# Side-chain choices in a nanobody designed against a tRNA-binding domain

The target was the tRNA-binding domain of the phenylalanine–tRNA ligase beta subunit from Mesoplasma florum.

Target sequence: SKLNTKLVIGHIEESDPIEGTKLKKTKTRIGENKYATILSTSRNIEEDKFAIVALPGAKLANGLELENREILGILSEGMFCGFNEIGLPNSVLTEDEQQDVYYIDSIYKNMDEMVGREIS

Starting nanobody: QLQLVESGGGLVQAGGSLRLSCTASGFTTGMGWFRQGPGKEREFVASIDWESGSTYYADSVKGRFTISRDNAKNTLYLQMNSLKSEDTAVYYCAATLSPYGRNLRNRPNYFYWGKGTRVTVSS

Computed backbone of the complex, before any changes:
Amino acid sequence: SKLNTKLVIGHIEESDPIEGTKLKKTKTRIGENKYATILSTSRNIEEDKFAIVALPGAKLANGLELENREILGILSEGMFCGFNEIGLPNSVLTEDEQQDVYYIDSIYKNMDEMVGREIS
Amino acid sequence: QLQLVESGGGLVQAGGSLRLSCTASGFTTGMGWFRQGPGKEREFVASIDWESGSTYYADSVKGRFTISRDNAKNTLYLQMNSLKSEDTAVYYCAATLSPYGRNLRNRPNYFYWGKGTRVTVSS
Repeated sequence: SKLNTKLVIGHIEESDPIEGTKLKKTKTRIGENKYATILSTSRNIEEDKFAIVALPGAKLANGLELENREILGILSEGMFCGFNEIGLPNSVLTEDEQQDVYYIDSIYKNMDEMVGREIS
Repeated sequence: QLQLVESGGGLVQAGGSLRLSCTASGFTTGMGWFRQGPGKEREFVASIDWESGSTYYADSVKGRFTISRDNAKNTLYLQMNSLKSEDTAVYYCAATLSPYGRNLRNRPNYFYWGKGTRVTVSS
């Protein structure tokens, strides 16, 4: 599938587990003074990492069409993309690795300045 | 604390039908059925997105099994028709809070499990 222009670079600033579940609640910066609460079951959620964030309305490479979703009274306003969501090969990945967040490893010196930039 | 209680298992003749039920004690975003036959790994059977009602099936059961839900009773059902000896297994109810609907086929996404109900299909 063709990627939607609703993918942006996000910075995970805070991550807190939700007790009794495999969910983590994150505070993720998705632009200048713009934040999203993003819930995730991914095992590799890590603070101070830069991820590809799908915003509501995104159509991902694996065919998923993203919408806001309320879980346990918390509105999740996006999704962290893994290999499947951005269309990278996954044939060598375990089931767990297929759920992992794809973190941006970039040559840019100031990734904070890239937050909110759309990915095409 | 989310608890899942299955019922409806038993002995049934090949070609027969059986209906499994699973009652959840609280909120879920998706529920499904998995099964484990003798000497085999637990395998996906069917699942349903609790919000949208979208359903998913393993190829081996398509056309024979129907998953459904009753939101008022917080109960998941599996109607099993045209049963075969290969369907003999312990059937497990599973639930998830994952925000991603397409993960409803993946066993690791389910972190709440029932104790299982045994289904035996005799020839």

The site combined a target loop, Gly20 to Leu23, with hydrophobic side chains (Leu39, Leu64, Ile71, Leu72, Met79) and the charged Arg69 and Glu95. The binder approached it with Phe27 and Thr29 in CDR1, Asp49 and Glu51 in CDR2, and a stretch of CDR3 from Leu97 to Tyr112. Numbering is sequential along each chain and follows no antibody scheme.

All structures and binding outcomes here were computed, and none was measured. Each trial mutated the best binder so far, called the parent, and was compared with it.

## Trial 1: p.Arg102Tyr

The binder was changed by p.Arg102Tyr, at a residue that lay against target Leu64. Predicted binding was impaired. No reliable pose emerged, so new contacts could not be assigned. A rigid, neutral ring may have been a poor substitute for a flexible, positive side chain.

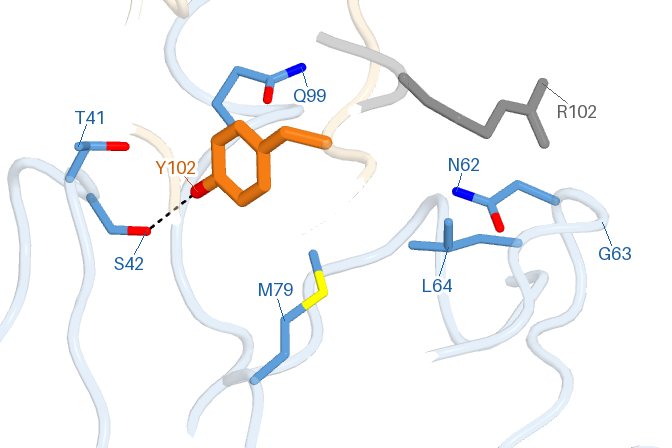
Binder p.Arg102Tyr, with the old side chain gray, the new one orange, and target residues including Leu64, Met79 and Gln99 blue. Each close-up shows one of several predicted models, with close polar atoms joined by dashes; the description keeps to bonds found in a majority of the models.

## Trial 2: p.Thr29Ser and p.Arg102Leu

Binder Thr29 touched target Ile71 and hydrogen-bonded through its backbone to target Arg69, while binder Arg102 met target Leu64. The binder bearing p.Thr29Ser and p.Arg102Leu underperformed the parent in the prediction. Its placement was uncertain, and the loss of a methyl group could not be separated from the loss of a charge.

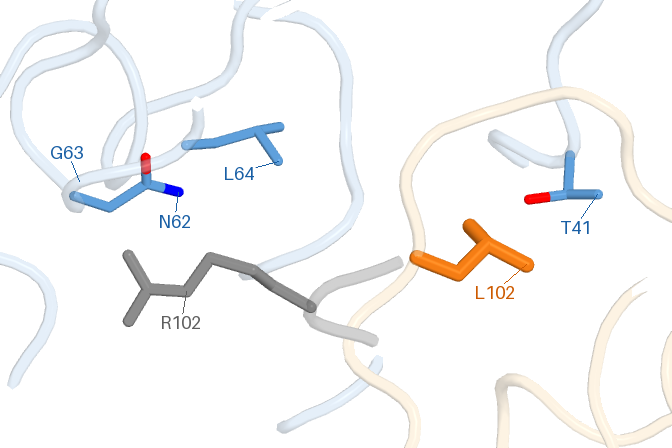
Binder p.Arg102Leu, laid onto the parent's pose, with target Thr41, Asn62, Gly63 and Leu64.

## Trial 3: p.Arg102Lys

The mutation p.Arg102Lys kept the charge of the residue beside target Leu64. The model said it left the interface about as strong as before, and the parent was retained. Lysine rested on target Met79 and hydrogen-bonded to the backbone of target Phe80, while binder Thr29 lost its bond to target Arg69. A long, positive side chain seemed to suit position 102.

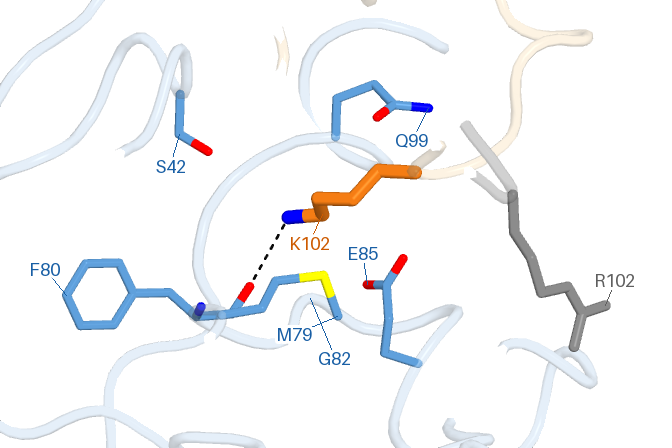
Binder p.Arg102Lys, with the parent laid onto the new pose, near target Met79, Phe80 and Glu85.

## Trial 4: p.Thr29Asp

Here p.Thr29Asp put an acid where threonine had met target Arg69 and Ile71. The change hurt predicted binding, and the complex could not be modelled with confidence. A nearby arginine did not guarantee a useful salt bridge, perhaps because a carboxylate is costly to strip of water beside an isoleucine.

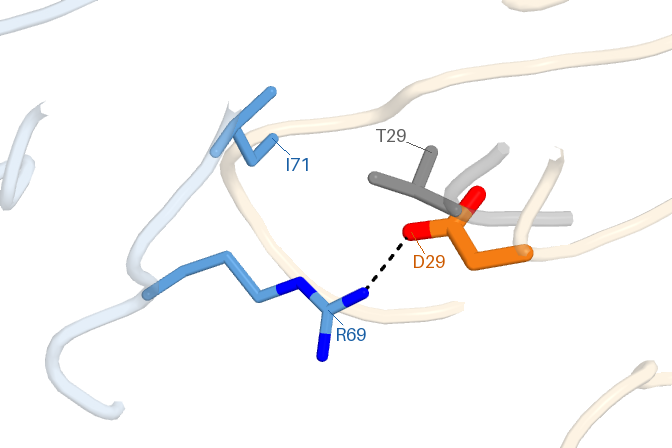
Binder p.Thr29Asp beside target Arg69 and Ile71.

## Trial 5: p.Ser98Arg

Binder Ser98 only grazed target Thr41, Arg69 and Ile71. The mutation p.Ser98Arg weakened computed binding and left the pose unresolved. Light contact need not mean spare room: arginine may have been too bulky, or repelled by target Arg69.

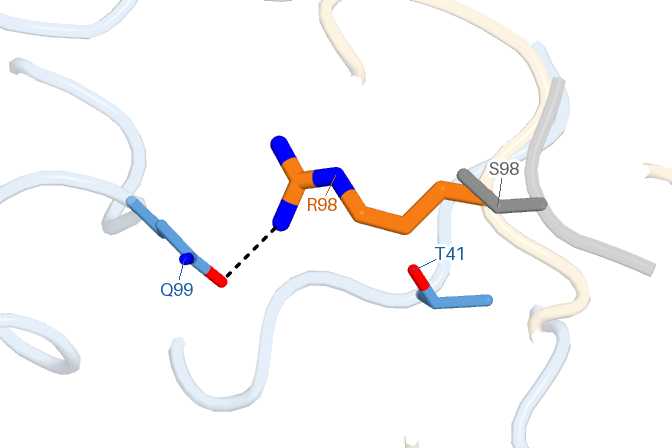
Binder p.Ser98Arg with target Thr41 and Gln99.

## Trial 6: p.Thr29Tyr

The binder was changed by p.Thr29Tyr, enlarging the residue next to target Arg69 and Ile71. What followed was a predicted impairment, with no dependable structure. The ring may have crowded a space that fitted the compact threonine.

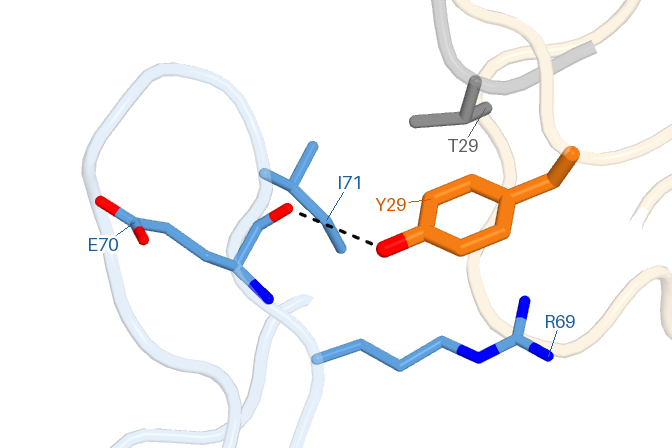
Binder p.Thr29Tyr with target Arg69, Glu70 and Ile71.

## Trial 7: p.Pro99Tyr

Binder Pro99 nestled among target Leu23, Leu39 and Ile71, its backbone hydrogen-bonded to target Arg69. The binder bearing p.Pro99Tyr was predicted to underperform the parent and could not be placed reliably. Proline restricts the backbone, so its replacement plausibly disturbed both loop shape and hydrophobic fit.

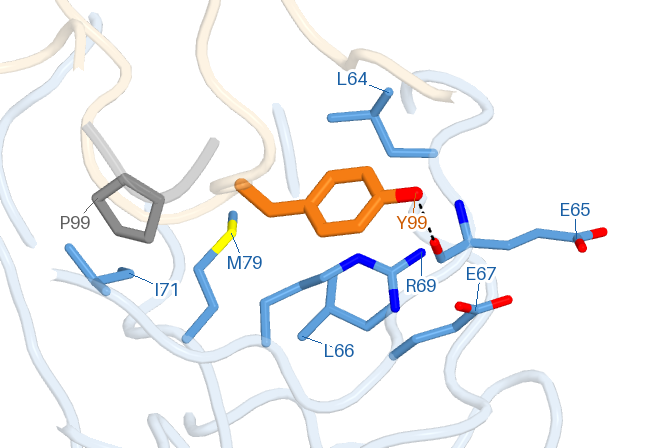
Binder p.Pro99Tyr with target residues including Leu66, Arg69, Ile71 and Met79.

## Trial 8: p.Arg102Leu

This time p.Arg102Leu came alone, replacing the arginine that touched target Leu64. The model said it weakened the interface, and offered no trustworthy pose. With tyrosine also disfavored and lysine tolerated, charge and reach probably mattered more here than hydrophobicity.

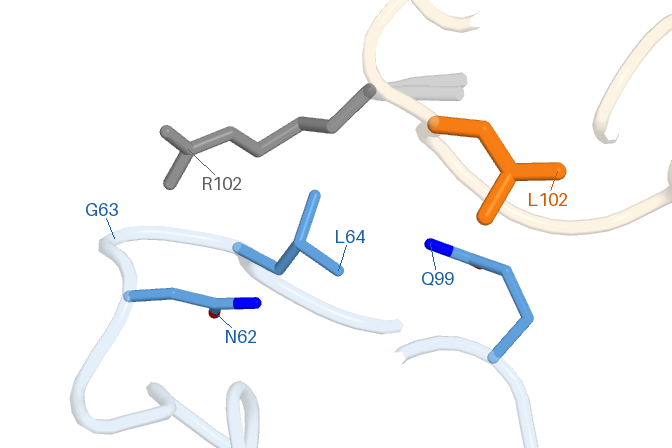
Binder p.Arg102Leu with target Asn62, Gly63, Leu64 and Gln99.

## Trial 9: p.Pro99Leu

The mutation p.Pro99Leu kept an aliphatic side chain at the position facing target Leu23, Leu39 and Ile71. The change hurt modelled binding, and the new contacts were uncertain. As with tyrosine, a larger hydrophobic group apparently could not replace proline's small, constrained ring.

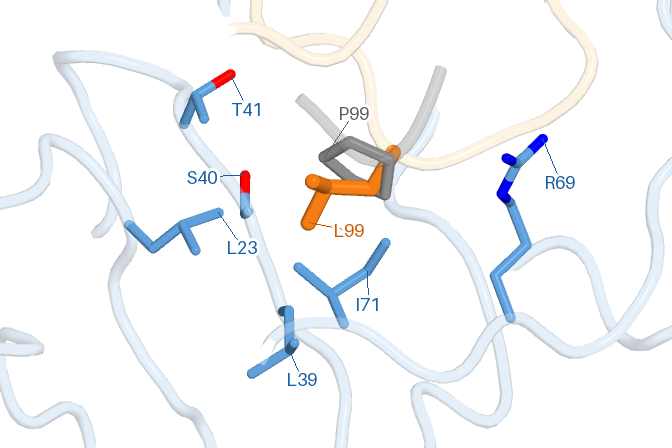
Binder p.Pro99Leu with target residues including Leu23, Leu39 and Ile71.

## Trial 10: p.Leu97Phe

Binder Leu97 leaned on Thr21 and Leu23 in the target loop. The mutation p.Leu97Phe weakened predicted binding. No convincing pose was found, but a broad, flat ring may have matched this loop less well than branched leucine.

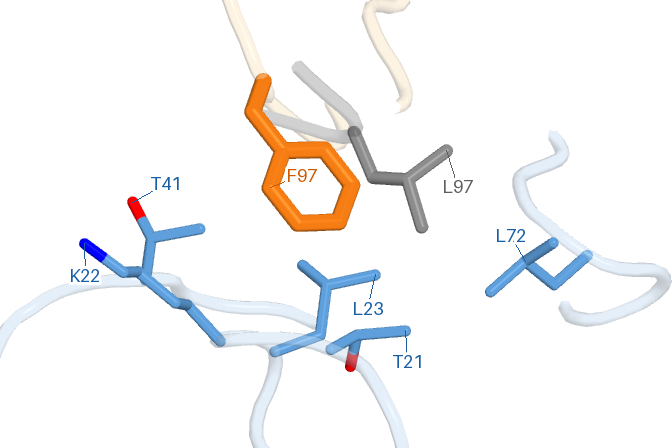
Binder p.Leu97Phe with target residues including Thr21, Lys22 and Leu23.

## Trial 11: p.Thr29Asn

The binder was changed by p.Thr29Asn, a neutral, polar replacement beside target Arg69 and Ile71. Computed binding was impaired, and the pose remained in doubt. Together, aspartate, tyrosine and asparagine suggested that this parent favored threonine's small, branched shape against Ile71.

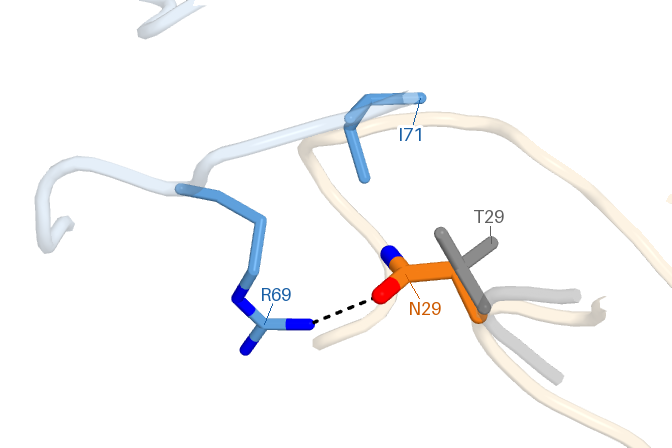
Binder p.Thr29Asn beside target Arg69 and Ile71.

## Trial 12: p.Pro108Arg and p.Phe111Gln

Binder Pro108 touched target Glu95, and binder Phe111 lay against target Lys22. The binder bearing p.Pro108Arg and p.Phe111Gln far outperformed the parent in the prediction and became the new parent.

Arg108 kept the Glu95 contact and formed salt bridges with target Glu95 and Asp96, while Gln111 touched target Lys22 and Thr41. Elsewhere, binder Ser98 gained contact with target Thr41, binder Tyr100 hydrogen-bonded to the backbone of target Glu67, and binder Arg102 reached target Gln99. Binder Thr29 lost its contacts with target Arg69 and Ile71, and binder Asp49 lost its salt bridge to Arg69.

Pairing a positive charge with acidic helical residues plausibly helped, but neither mutation was tested alone, so the credit belonged to the pair.

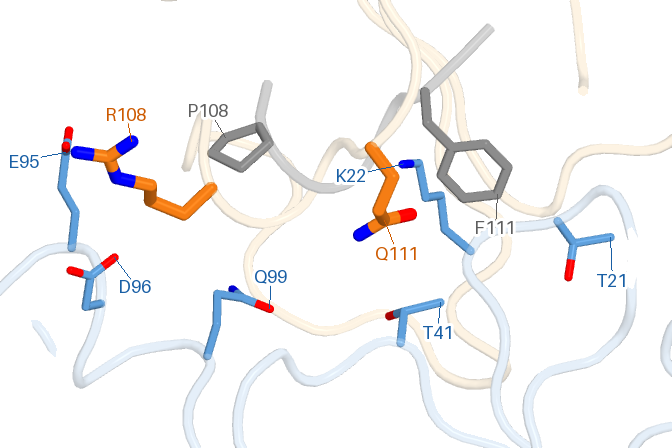
Binder p.Pro108Arg and p.Phe111Gln with target residues including Lys22, Thr41, Glu95 and Asp96.

## Trial 13: p.Glu51Phe

The mutation p.Glu51Phe removed an acid that formed a salt bridge with target Arg69. The model said it strengthened the interface, and it was carried forward. The new ring lay against target Arg69 and Ile71. Arginine offers a flat face and an aliphatic stem as well as a charge, and covering these may have been worth more than the ion pair.

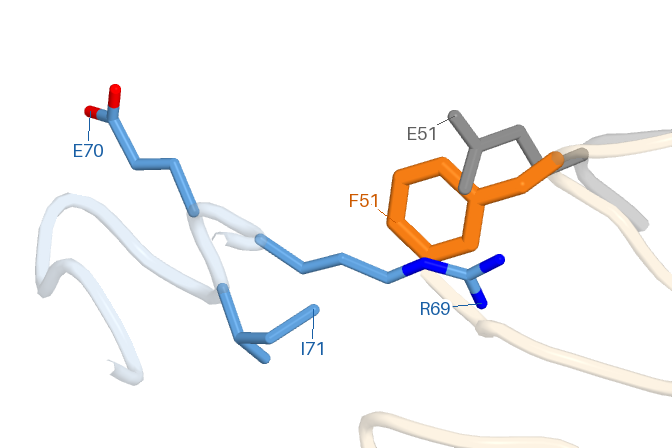
Binder p.Glu51Phe with target Arg69, Glu70 and Ile71.

## Trial 14: p.Arg102Tyr

The mutation p.Arg102Tyr was repeated in the current parent. Here the arginine touched target Met79 and Gln99, formed a salt bridge with Glu85, and hydrogen-bonded to the target backbone at Gln98 and Gln99. The change hurt predicted binding severely. The binder adopted a different pose, with tyrosine against target Leu60, Leu64, Leu66 and Met79. That hydrophobic contact apparently could not repay the lost polar network.

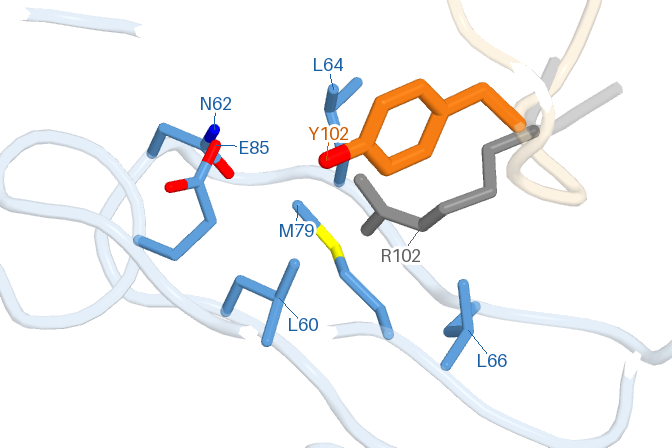
Binder p.Arg102Tyr, with the parent laid onto the new pose, near target Leu60, Leu64, Leu66, Met79 and Glu85.

## Trial 15: p.Asn109Ala

Binder Asn109 rested against target Gln99. The mutation p.Asn109Ala improved computed binding and was kept. Alanine hardly reached Gln99, but binder Asn103 exchanged its hydrogen bond to the side chain of target Gln98 for bonds to that residue's backbone and to target Asn90. Binder Arg108 lost its salt bridge with target Glu95. The benefit was probably indirect, with a smaller side chain letting the loop settle differently.

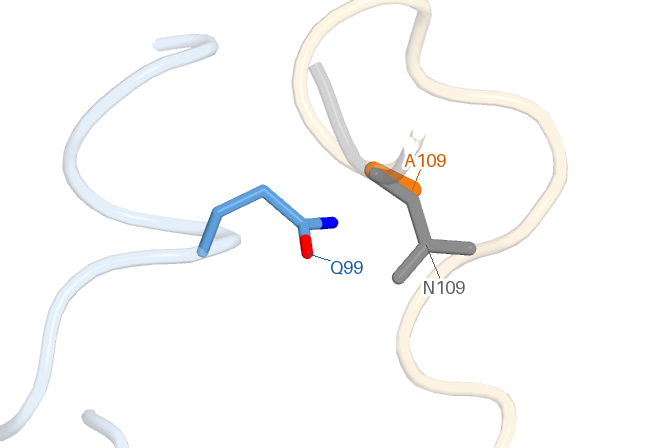
Binder p.Asn109Ala beside target Gln99.

## Trial 16: p.Arg102Gln

The binder was changed by p.Arg102Gln, at the arginine engaging target Met79, Glu85, Gln98 and Gln99. Predicted binding was impaired, so the parent stayed. Glutamine made only a hydrogen bond to Glu85. Shorter and uncharged, it could not form the salt bridge and presumably lacked the reach for the other partners.

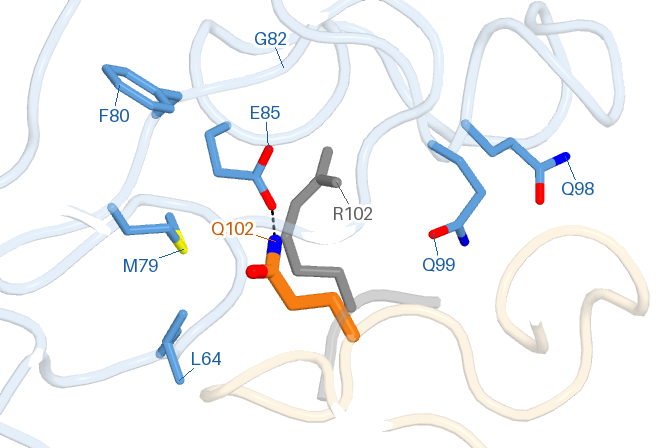
Binder p.Arg102Gln with target residues including Met79, Glu85, Gln98 and Gln99.

## Trial 17: p.Pro99Leu and p.Tyr112Asp

Binder Pro99 now sat against target Leu39, Ile71 and Ser76, its backbone bonded to Arg69. Binder Tyr112 touched target Lys22 and hydrogen-bonded to its backbone. The binder bearing p.Pro99Leu and p.Tyr112Asp fell far below the parent in predicted binding and was set aside.

Leu99 kept the backbone bond and touched target Leu39, Arg69 and Ile71, whereas Asp112 found no lasting partner. Binder Arg102 gained a hydrogen bond to target Ser42 but lost its hold on Met79 and the Gln98 backbone. Both mutations may have contributed, although only p.Pro99Leu had been tested alone, and in an earlier parent.

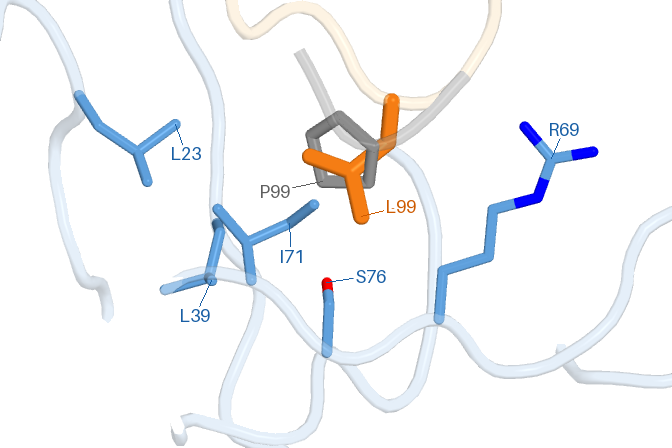
Binder p.Pro99Leu with target Leu23, Leu39, Arg69, Ile71 and Ser76.

## The best design and what the predictions favored

The design from trial 15 ranked highest, carrying p.Glu51Phe, p.Pro108Arg, p.Asn109Ala and p.Phe111Gln. Its predicted binding was far better than that of the start, and its interface was modelled with confidence.

Final nanobody: QLQLVESGGGLVQAGGSLRLSCTASGFTTGMGWFRQGPGKEREFVASIDWFSGSTYYADSVKGRFTISRDNAKNTLYLQMNSLKSEDTAVYYCAATLSPYGRNLRNRRAYQYWGKGTRVTVSS

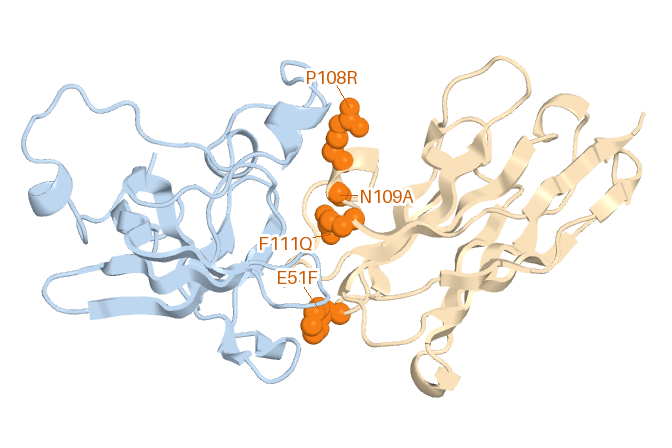
The final complex, with the target pale blue, the binder pale orange, and side chains that differ from the start as orange spheres.

Along the target's acidic helical residues, the predictions favored long, positive side chains. Binder Arg102, Arg107 and Arg108 paired with target Glu85, Glu95 and Asp96, respectively, with the strongest evidence at position 102. Binder Asn103 and Asn106 added hydrogen bonds nearby, and a small alanine was preferred to asparagine at 109.

Around target Arg69 and its hydrophobic neighbors, the favored design presented rings: a compact proline at 99, phenylalanine at 51, and the unmutated Phe27 and Tyr100. Binder Leu97, Gln111 and Tyr112 met the target loop at Thr21 and Lys22, though glutamine was favored only as part of a pair with Arg108.

The predictions argued against neutral replacements at binder position 102, bulkier residues at 97 to 99, and aspartate at 112 combined with leucine at 99. In the starting design they also disfavored aspartate, asparagine and tyrosine at 29. Overall, they favored positive charge facing the target's acids and closely fitting nonpolar side chains on its hydrophobic surface.